# Designing a minibinder against phosphoheptose isomerase

The target is bacterial phosphoheptose isomerase: MEGKKNNEKKNGDKLITNSSTAYEHYTHIAMDYISKSRNNLAKFEKRCIFQVHEIARAAADCLKSSNKILICGNGGSASDSLHIAAELVGRFKMERRALPCISLSENISTITAIGNDYGYDEVFSRQVEAFALPGDLFIGISTSGNSKNVINALRKAREMNIKTVGFCGLSGGTMKDENLCDLLLAVPSGETSRIQEMHILAGHIICKLIEEMMFSGGNK

The starting minibinder is: SKYDLDNMTSDEYQALFTFVYREVLKKDAPDMSAAEIDELLDSINLSSYSPAELKTMIEYVLSL

The two are predicted to dock like this:
Amino acid sequence: MEGKKNNEKKNGDKLITNSSTAYEHYTHIAMDYISKSRNNLAKFEKRCIFQVHEIARAAADCLKSSNKILICGNGGSASDSLHIAAELVGRFKMERRALPCISLSENISTITAIGNDYGYDEVFSRQVEAFALPGDLFIGISTSGNSKNVINALRKAREMNIKTVGFCGLSGGTMKDENLCDLLLAVPSGETSRIQEMHILAGHIICKLIEEMMFSGGNK
Amino acid sequence: SKYDLDNMTSDEYQALFTFVYREVLKKDAPDMSAAEIDELLDSINLSSYSPAELKTMIEYVLSL
Repeated sequence: MEGKKNNEKKNGDKLITNSSTAYEHYTHIAMDYISKSRNNLAKFEKRCIFQVHEIARAAADCLKSSNKILICGNGGSASDSLHIAAELVGRFKMERRALPCISLSENISTITAIGNDYGYDEVFSRQVEAFALPGDLFIGISTSGNSKNVINALRKAREMNIKTVGFCGLSGGTMKDENLCDLLLAVPSGETSRIQEMHILAGHIICKLIEEMMFSGGNK
Repeated sequence: SKYDLDNMTSDEYQALFTFVYREVLKKDAPDMSAAEIDELLDSINLSSYSPAELKTMIEYVLSL
């Protein structure tokens, strides 16, 4: 491609806007985004790795006991819940038996029926009531820690004595302030897209650790 | 160093882990208050780890 800069200046007040200058601007934006992601990953490594391990151990214990994981979130966090569930039901890195994880964000008929009849704040809590059994684990994903439907699901899980896990951002929000989570992963950012990058990273690490904890040490 | 990381009790490993990890967080997380650091440290169930696991965790924190 064109590698030369187009600095044929200036007839009047242009030319900062030539194609070379625009390319440098967009590349700078992308590089700045990446640089901040590297900084966030360094913070994640230092602050979050032991929490990720605690969560993975709780999840593995749940699955070893023939219980299931319920997981939910909104928007990109709904996608994260679907993604993590697929890694467990299918497989992640190891050939092994299917592991039960249900995303409460996946059934559009259930979500719209509950939303229409009870309000959108109840779309996950009503599914926790329907599906959770003693010994199950519930994971609520909310980048702000304040999503009302996730908060209501965490409250419902606690009322039912279901172990609760929260994924959130730096502030922790209501998830942290009301002690709604037995285990909390508060990743070190306040910006939604960066929080979600670290959440899916944590999800993949947790899936890997679950496989190692359950299957590699004994060839089950 | 002059300390024998191979011959500590579980309590000694837990105390050492807490000390070194607090120092890492104080240095590299200036946005965290002392109370927030204490909360994070308290969330790690150190008594659930074997002495060998605690030693590995300490070595990891020292590499940060």

Every structure and effect on binding described here is computed, not measured.

## Trial 1. What does Glu36→Tyr do in the binder's second helix?

Prediction: The modelled interface is about as good as before. Glu36 only grazes the target's Lys176, whereas tyrosine rests against it. Small gains and losses elsewhere may cancel out, and the starting sequence remains the working design.

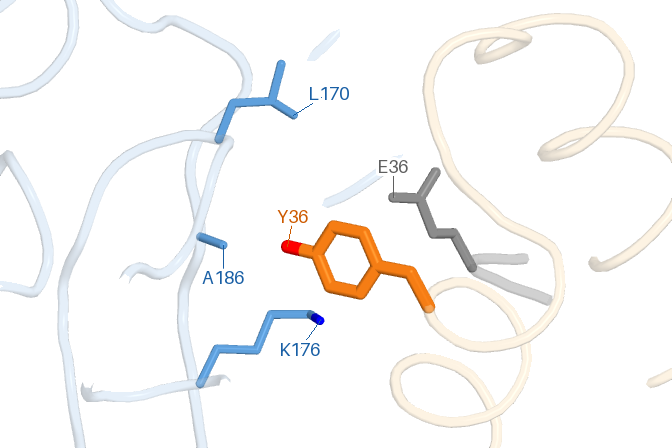
Glu36→Tyr near target Leu170, Lys176 and Ala186, with the old side chain gray, the new one orange and target residues blue. Throughout, dashed lines are the polar contacts of just the one model drawn; the text goes by what most predictions agree on, which may be fewer bonds.

## Trial 2. How does Asp31→Gln + Ser48→Tyr fare in the binder's loops?

Prediction: The pair is disfavored by the calculation. Asp31 forms a salt bridge with target Arg47, and Ser48 hydrogen-bonds to target Arg57. The variant cannot be placed reliably, and either the lost charge or the added bulk could be responsible.

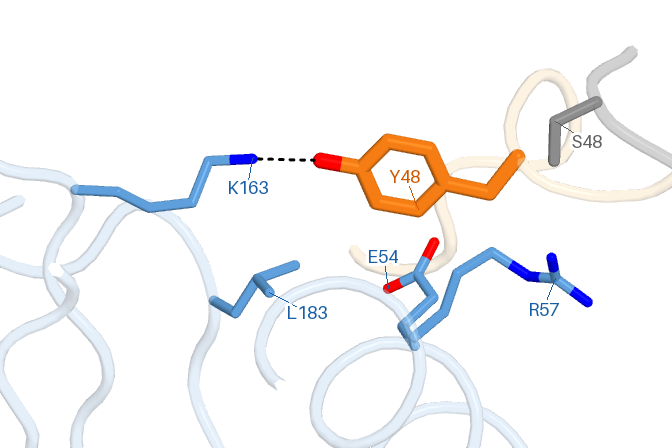
Ser48→Tyr with target Glu54, Arg57, Lys163 and Leu183.

## Trial 3. What happens with Met32→Lys in a binder loop?

Prediction: Binding is expected to stay much the same. Methionine lies against target Arg47, so lysine brings two positive charges close together. Binder Asp31 loses its salt bridge to that arginine, but Asp28 gains one, perhaps compensating. Met32 stays.

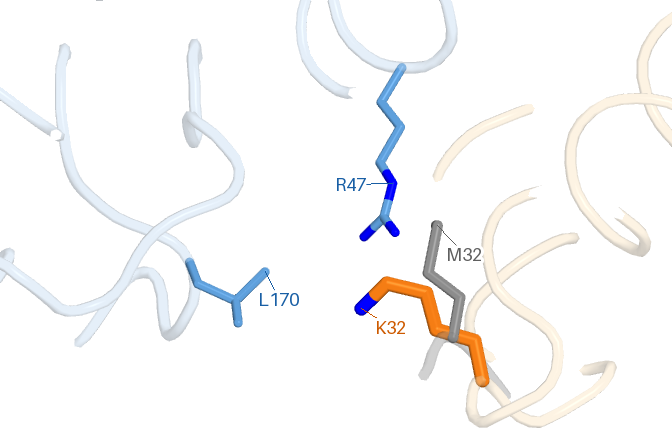
Met32→Lys beside target Arg47 and Leu170.

## Trial 4. What about Tyr49→Arg, in the loop before the binder's third helix?

Prediction: This variant is less likely to bind, by the model. Tyr49 hydrogen-bonds to target His53 and Glu54 while leaning on His53 and Arg57. Arginine yields no dependable binding pose, plausibly because it lacks the ring and adds positive charge near Arg57.

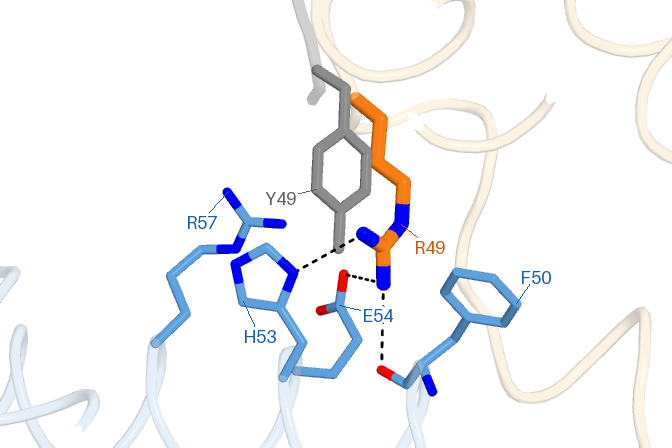
Tyr49→Arg with target Phe50, His53, Glu54 and Arg57.

## Trial 5. How does Tyr60→Phe affect the binder's third helix?

Prediction: The calculation has no real preference. Both rings sit against target Ile49 and Phe50, so the hydroxyl seems dispensable in this design. The working design keeps tyrosine.

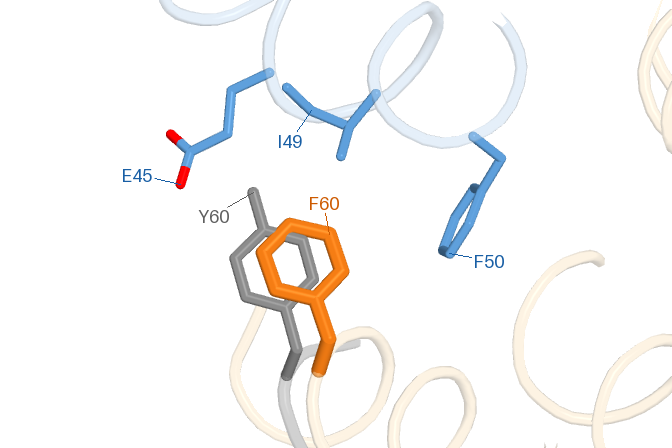
Tyr60→Phe near target Glu45, Ile49 and Phe50.

## Trial 6. What does Glu39→Gln change in the binder's second helix?

Prediction: Modelled binding is essentially unchanged. The salt bridge from Glu39 to target Lys176 disappears, and glutamine merely brushes Lys176 and Asn179. Binder Glu36 takes over the bridge, which may cover the loss. The substitution is not kept.

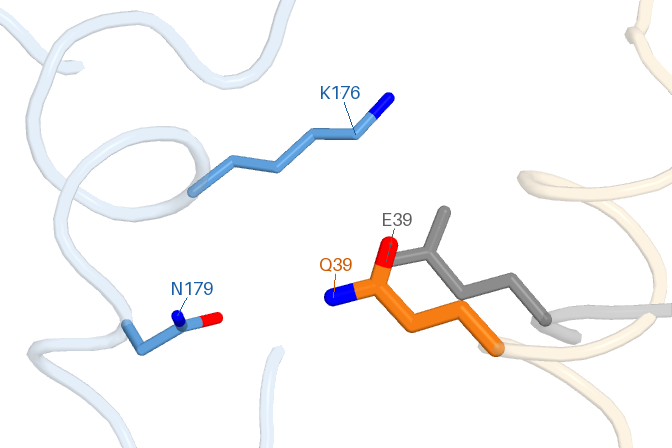
Glu39→Gln beside target Lys176 and Asn179.

## Trial 7. How does the binder respond to Tyr60→Asn?

Prediction: It is predicted to bind worse. Tyrosine covers target Ile49 and Phe50, and with asparagine the model finds no convincing complex. Since phenylalanine is tolerated, a small polar side chain probably falls short of what this greasy patch needs.

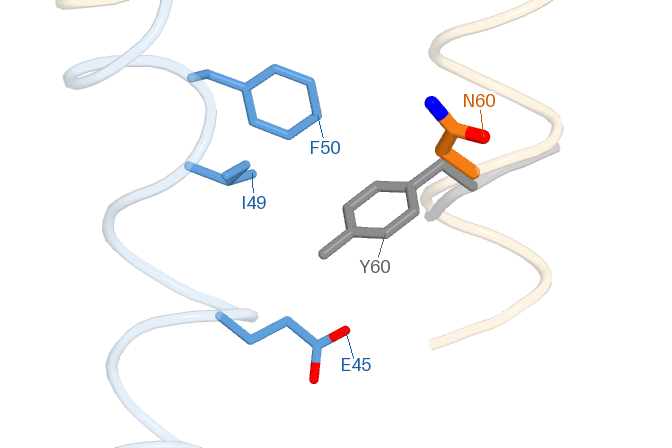
Tyr60→Asn with target Glu45, Ile49 and Phe50.

## Trial 8. What comes of Met32→Glu + Leu64→Trp, in a loop and at the binder's C-terminus?

Prediction: The modelled interface improves, and this becomes the working design. Glu32 turns methionine's simple contact with target Arg47 into a salt bridge, while binder Asp31 loses its own. Where Leu64 meets target Glu45 and Lys46, the broader tryptophan spans Lys46, Ile49 and Phe50. Both changes make chemical sense, but neither can be credited alone.

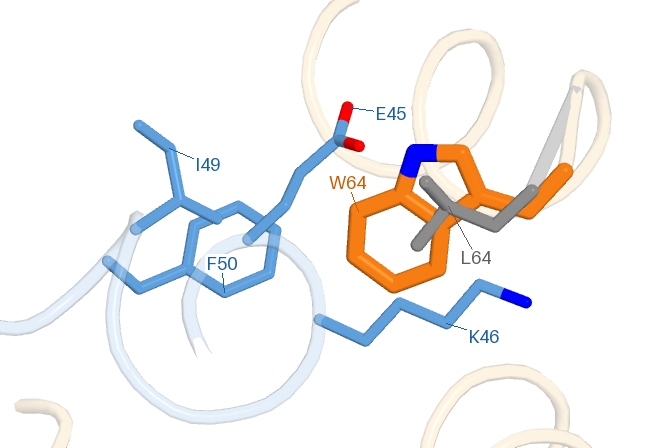
Leu64→Trp with target Glu45, Lys46, Ile49 and Phe50.

## Trial 9. What does Tyr60→Phe do in this new background?

Prediction: It is strongly disfavored by the calculation. Binder Tyr60 now hydrogen-bonds to target Glu45 as well as touching Ile49, while phenylalanine holds no lasting contact. With Trp64 on the hydrophobic patch, position 60 appears to depend on its hydroxyl. A substitution that is harmless in one design can be costly in the next.

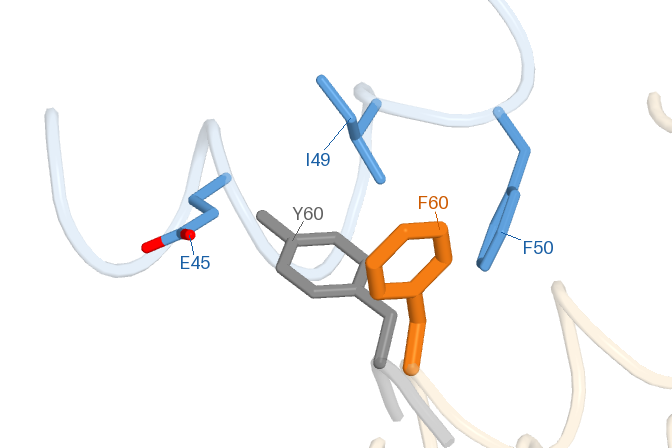
Tyr60→Phe alongside target Glu45, Ile49 and Phe50.

## Trial 10. How does Phe17→Arg fare in the binder's first helix?

Prediction: Binding is predicted to be much worse. Phe17 is among the nonpolar side chains surrounding target Phe50. Arginine leaves the binder's placement uncertain, probably because a charge fits poorly in that cluster.

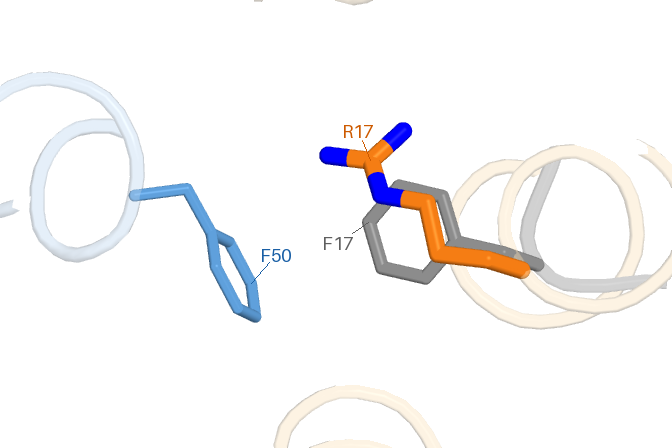
Phe17→Arg next to target Phe50.

## Trial 11. And what about Phe17→Pro?

Prediction: The modelled interface deteriorates sharply, with no trustworthy pose. Proline gives up the aromatic contact with target Phe50 and may also distort the helix. Both replacements remove the ring, suggesting that it matters here.

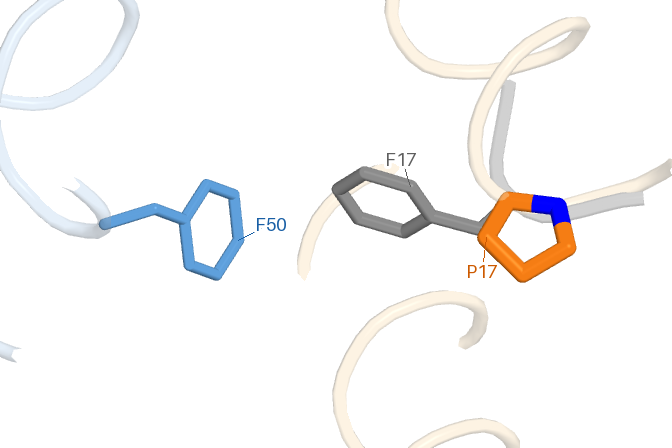
Phe17→Pro next to target Phe50.

## Trial 12. What does Leu40→Lys do in the binder's second helix?

Prediction: It is predicted to improve binding and joins the working design. Leucine simply lies against target Arg47. Lysine hydrogen-bonds to that residue's backbone, rests on target Gln51 and makes a main-chain hydrogen bond to it. These polar links seem to outweigh the lost salt bridges of binder Glu32 and Glu39, perhaps helped by Asp31 pairing with Arg47 again.

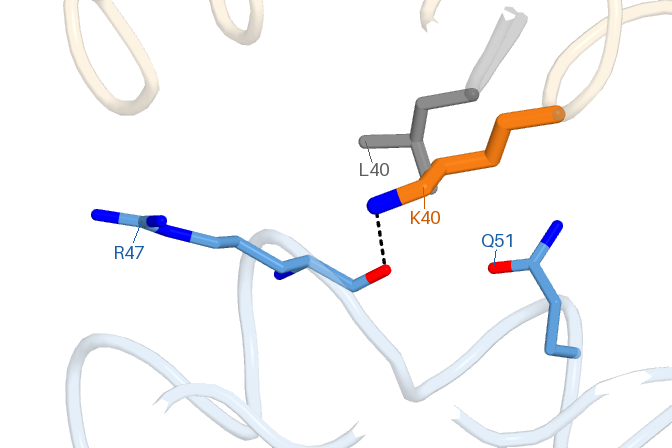
Leu40→Lys with target Arg47 and Gln51.

## Trial 13. How does Ser43→Lys + Tyr60→Glu play out in the binder's second and third helices?

Prediction: This variant is far less likely to bind, by the model. Lys43 trades serine's hydrogen bond to target Gln51 for bonds to Asn179 and the Cys181 backbone, and binder Lys40 loses its main-chain bond to Gln51. Glu60 replaces a hydrogen bond to target Glu45 with a like charge. That repulsion is a plausible cause, though the two effects cannot be separated.

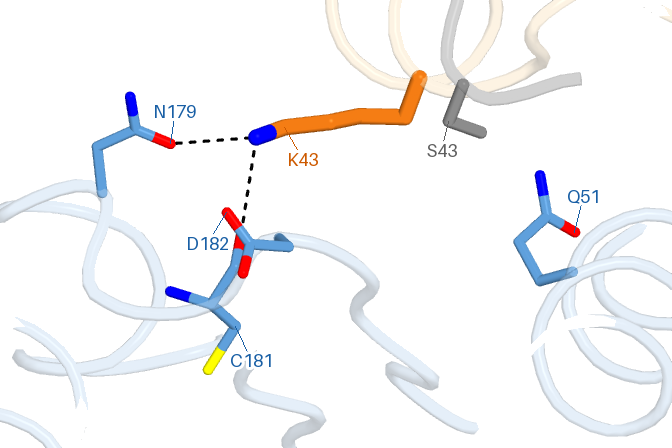
Ser43→Lys with target Gln51, Asn179, Cys181 and Asp182.

## Trial 14. What is the effect of Glu39→Leu on the binder?

Prediction: The calculation sees little difference. By now Glu39 only skims target Asn179, and leucine finds no consistent partner, so there seems little to lose or gain. Glu39 stays.

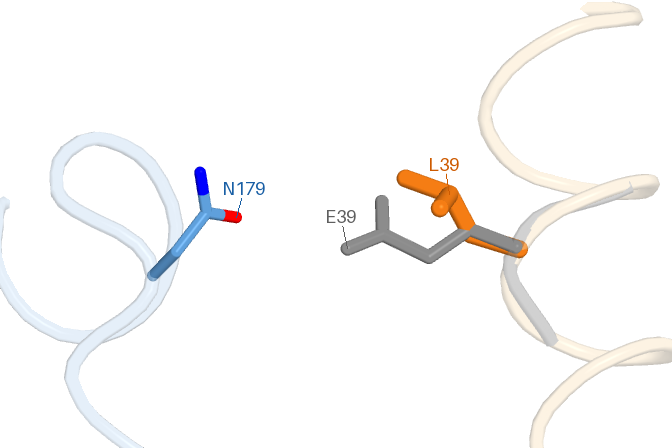
Glu39→Leu near target Asn179.

## Trial 15. How does the binder's loop take Tyr49→Leu?

Prediction: The substitution is predicted to impair binding. Tyrosine's hydrogen bonds to target His53 and Glu54 vanish, along with its close fit against His53 and Arg57, leaving a faint touch on Arg57. Together with the arginine variant, this suggests a need for both a ring and a polar tip.

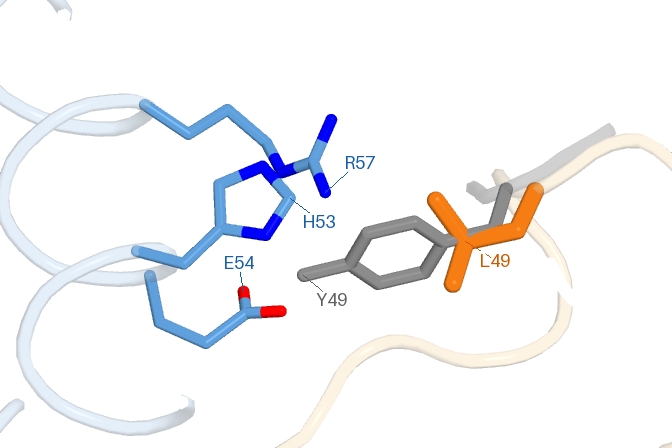
Tyr49→Leu with target His53, Glu54 and Arg57.

## Trial 16. What follows from Glu36→Asp in the binder's second helix?

Prediction: It is favored by the calculation and is carried forward. Both acids form a salt bridge with target Lys176, so that contact alone does not explain the gain. Binder Asp31 and Glu32 now reach target Leu170, and Glu32 regains its bridge to Arg47. The shorter side chain may let this loop settle closer.

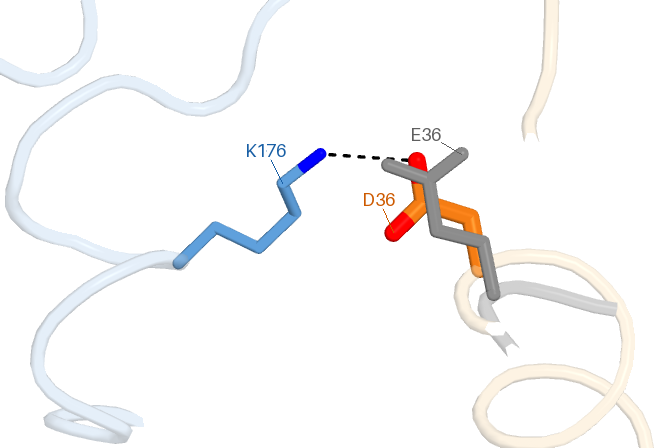
Glu36→Asp beside target Lys176.

## Trial 17. What does Tyr21→Leu + Val61→Leu do in the binder's first and third helices?

Prediction: The pair is predicted to bind far worse. Both original residues contact target Phe50, and Tyr21 also hydrogen-bonds to the backbone of target Lys46. No reliable arrangement emerges with the leucines. Losing tyrosine's ring and hydroxyl, crowding at position 61, or both could explain it.

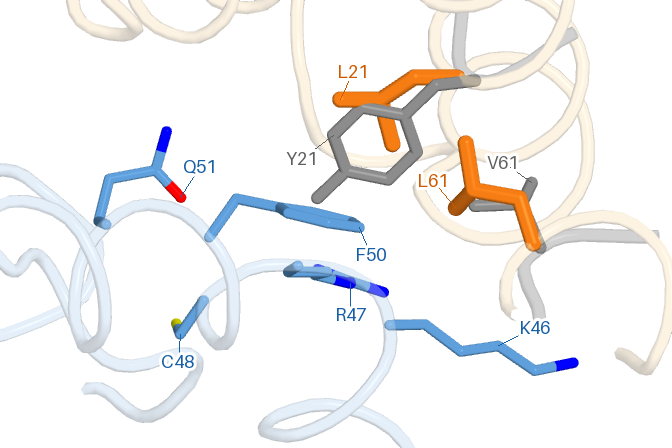
Tyr21→Leu + Val61→Leu with target Lys46, Arg47, Cys48, Phe50 and Gln51.

## Trial 18. What happens to the binder with Lys40→Glu?

Prediction: The calculation heavily disfavors it, and the binding pose becomes uncertain. Lys40 lies along target Arg47 and Gln51 and hydrogen-bonds to both. Glutamate's side chain cannot donate a hydrogen bond to Arg47's backbone. Leucine cannot either, yet it gives a bound pose, so an extra negative charge among the binder's nearby acids may add to the cost.

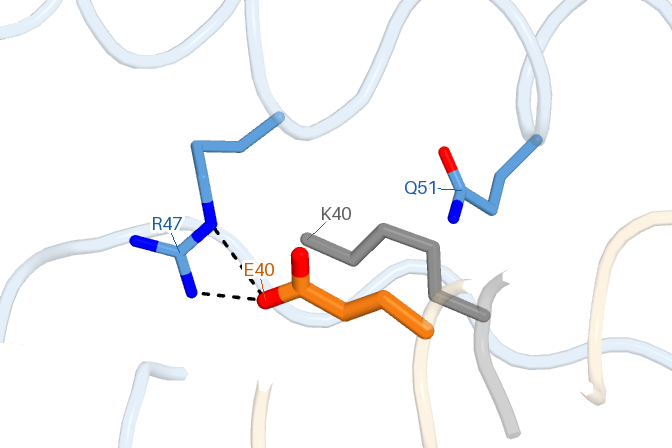
Lys40→Glu with target Arg47 and Gln51.

## The final design and what this target wants

The best design carries Met32→Glu + Glu36→Asp + Leu40→Lys + Leu64→Trp. It is predicted to bind far better than the start, with a confidently modelled interface.

Its sequence is: SKYDLDNMTSDEYQALFTFVYREVLKKDAPDESAADIDEKLDSINLSSYSPAELKTMIEYVLSW

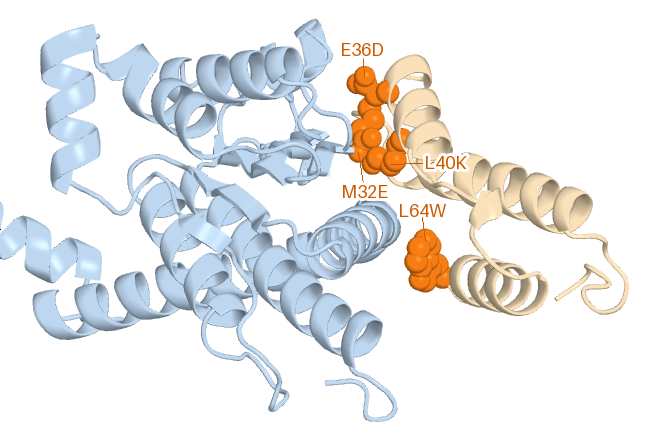
The final complex, with the target pale blue, the binder pale orange and side chains that differ from the start as orange spheres.

The predictions favor a nonpolar cluster around target Phe50, built from binder Phe17, Tyr21, Ile44, Met57, Val61 and Trp64. Its edges call for aromatic rings that also hydrogen-bond: binder Tyr21 to the target's Lys46 backbone, Tyr60 to Glu45, and Tyr49 to His53, Glu54 and Arg57.

Facing the target's basic Lys46, Arg47 and Lys176, the favored design places acids at binder positions 28, 31, 32 and 36, although individual salt bridges can trade partners. Position 40 does best with lysine, which reaches the backbone of target Arg47. Binder Ser43 and Ser48 supply small hydrogen-bonding groups for target Gln51 and Arg57, though neither is varied alone. Position 39 is tolerant.

The calculations argue against removing the rings at binder positions 17, 49 and 60, dropping Tyr60's hydroxyl in the Trp64 design, or putting an acid at position 40. An acid facing target Glu45 and leucines at binder positions 21 and 61 also look unfavorable, on evidence from paired substitutions only.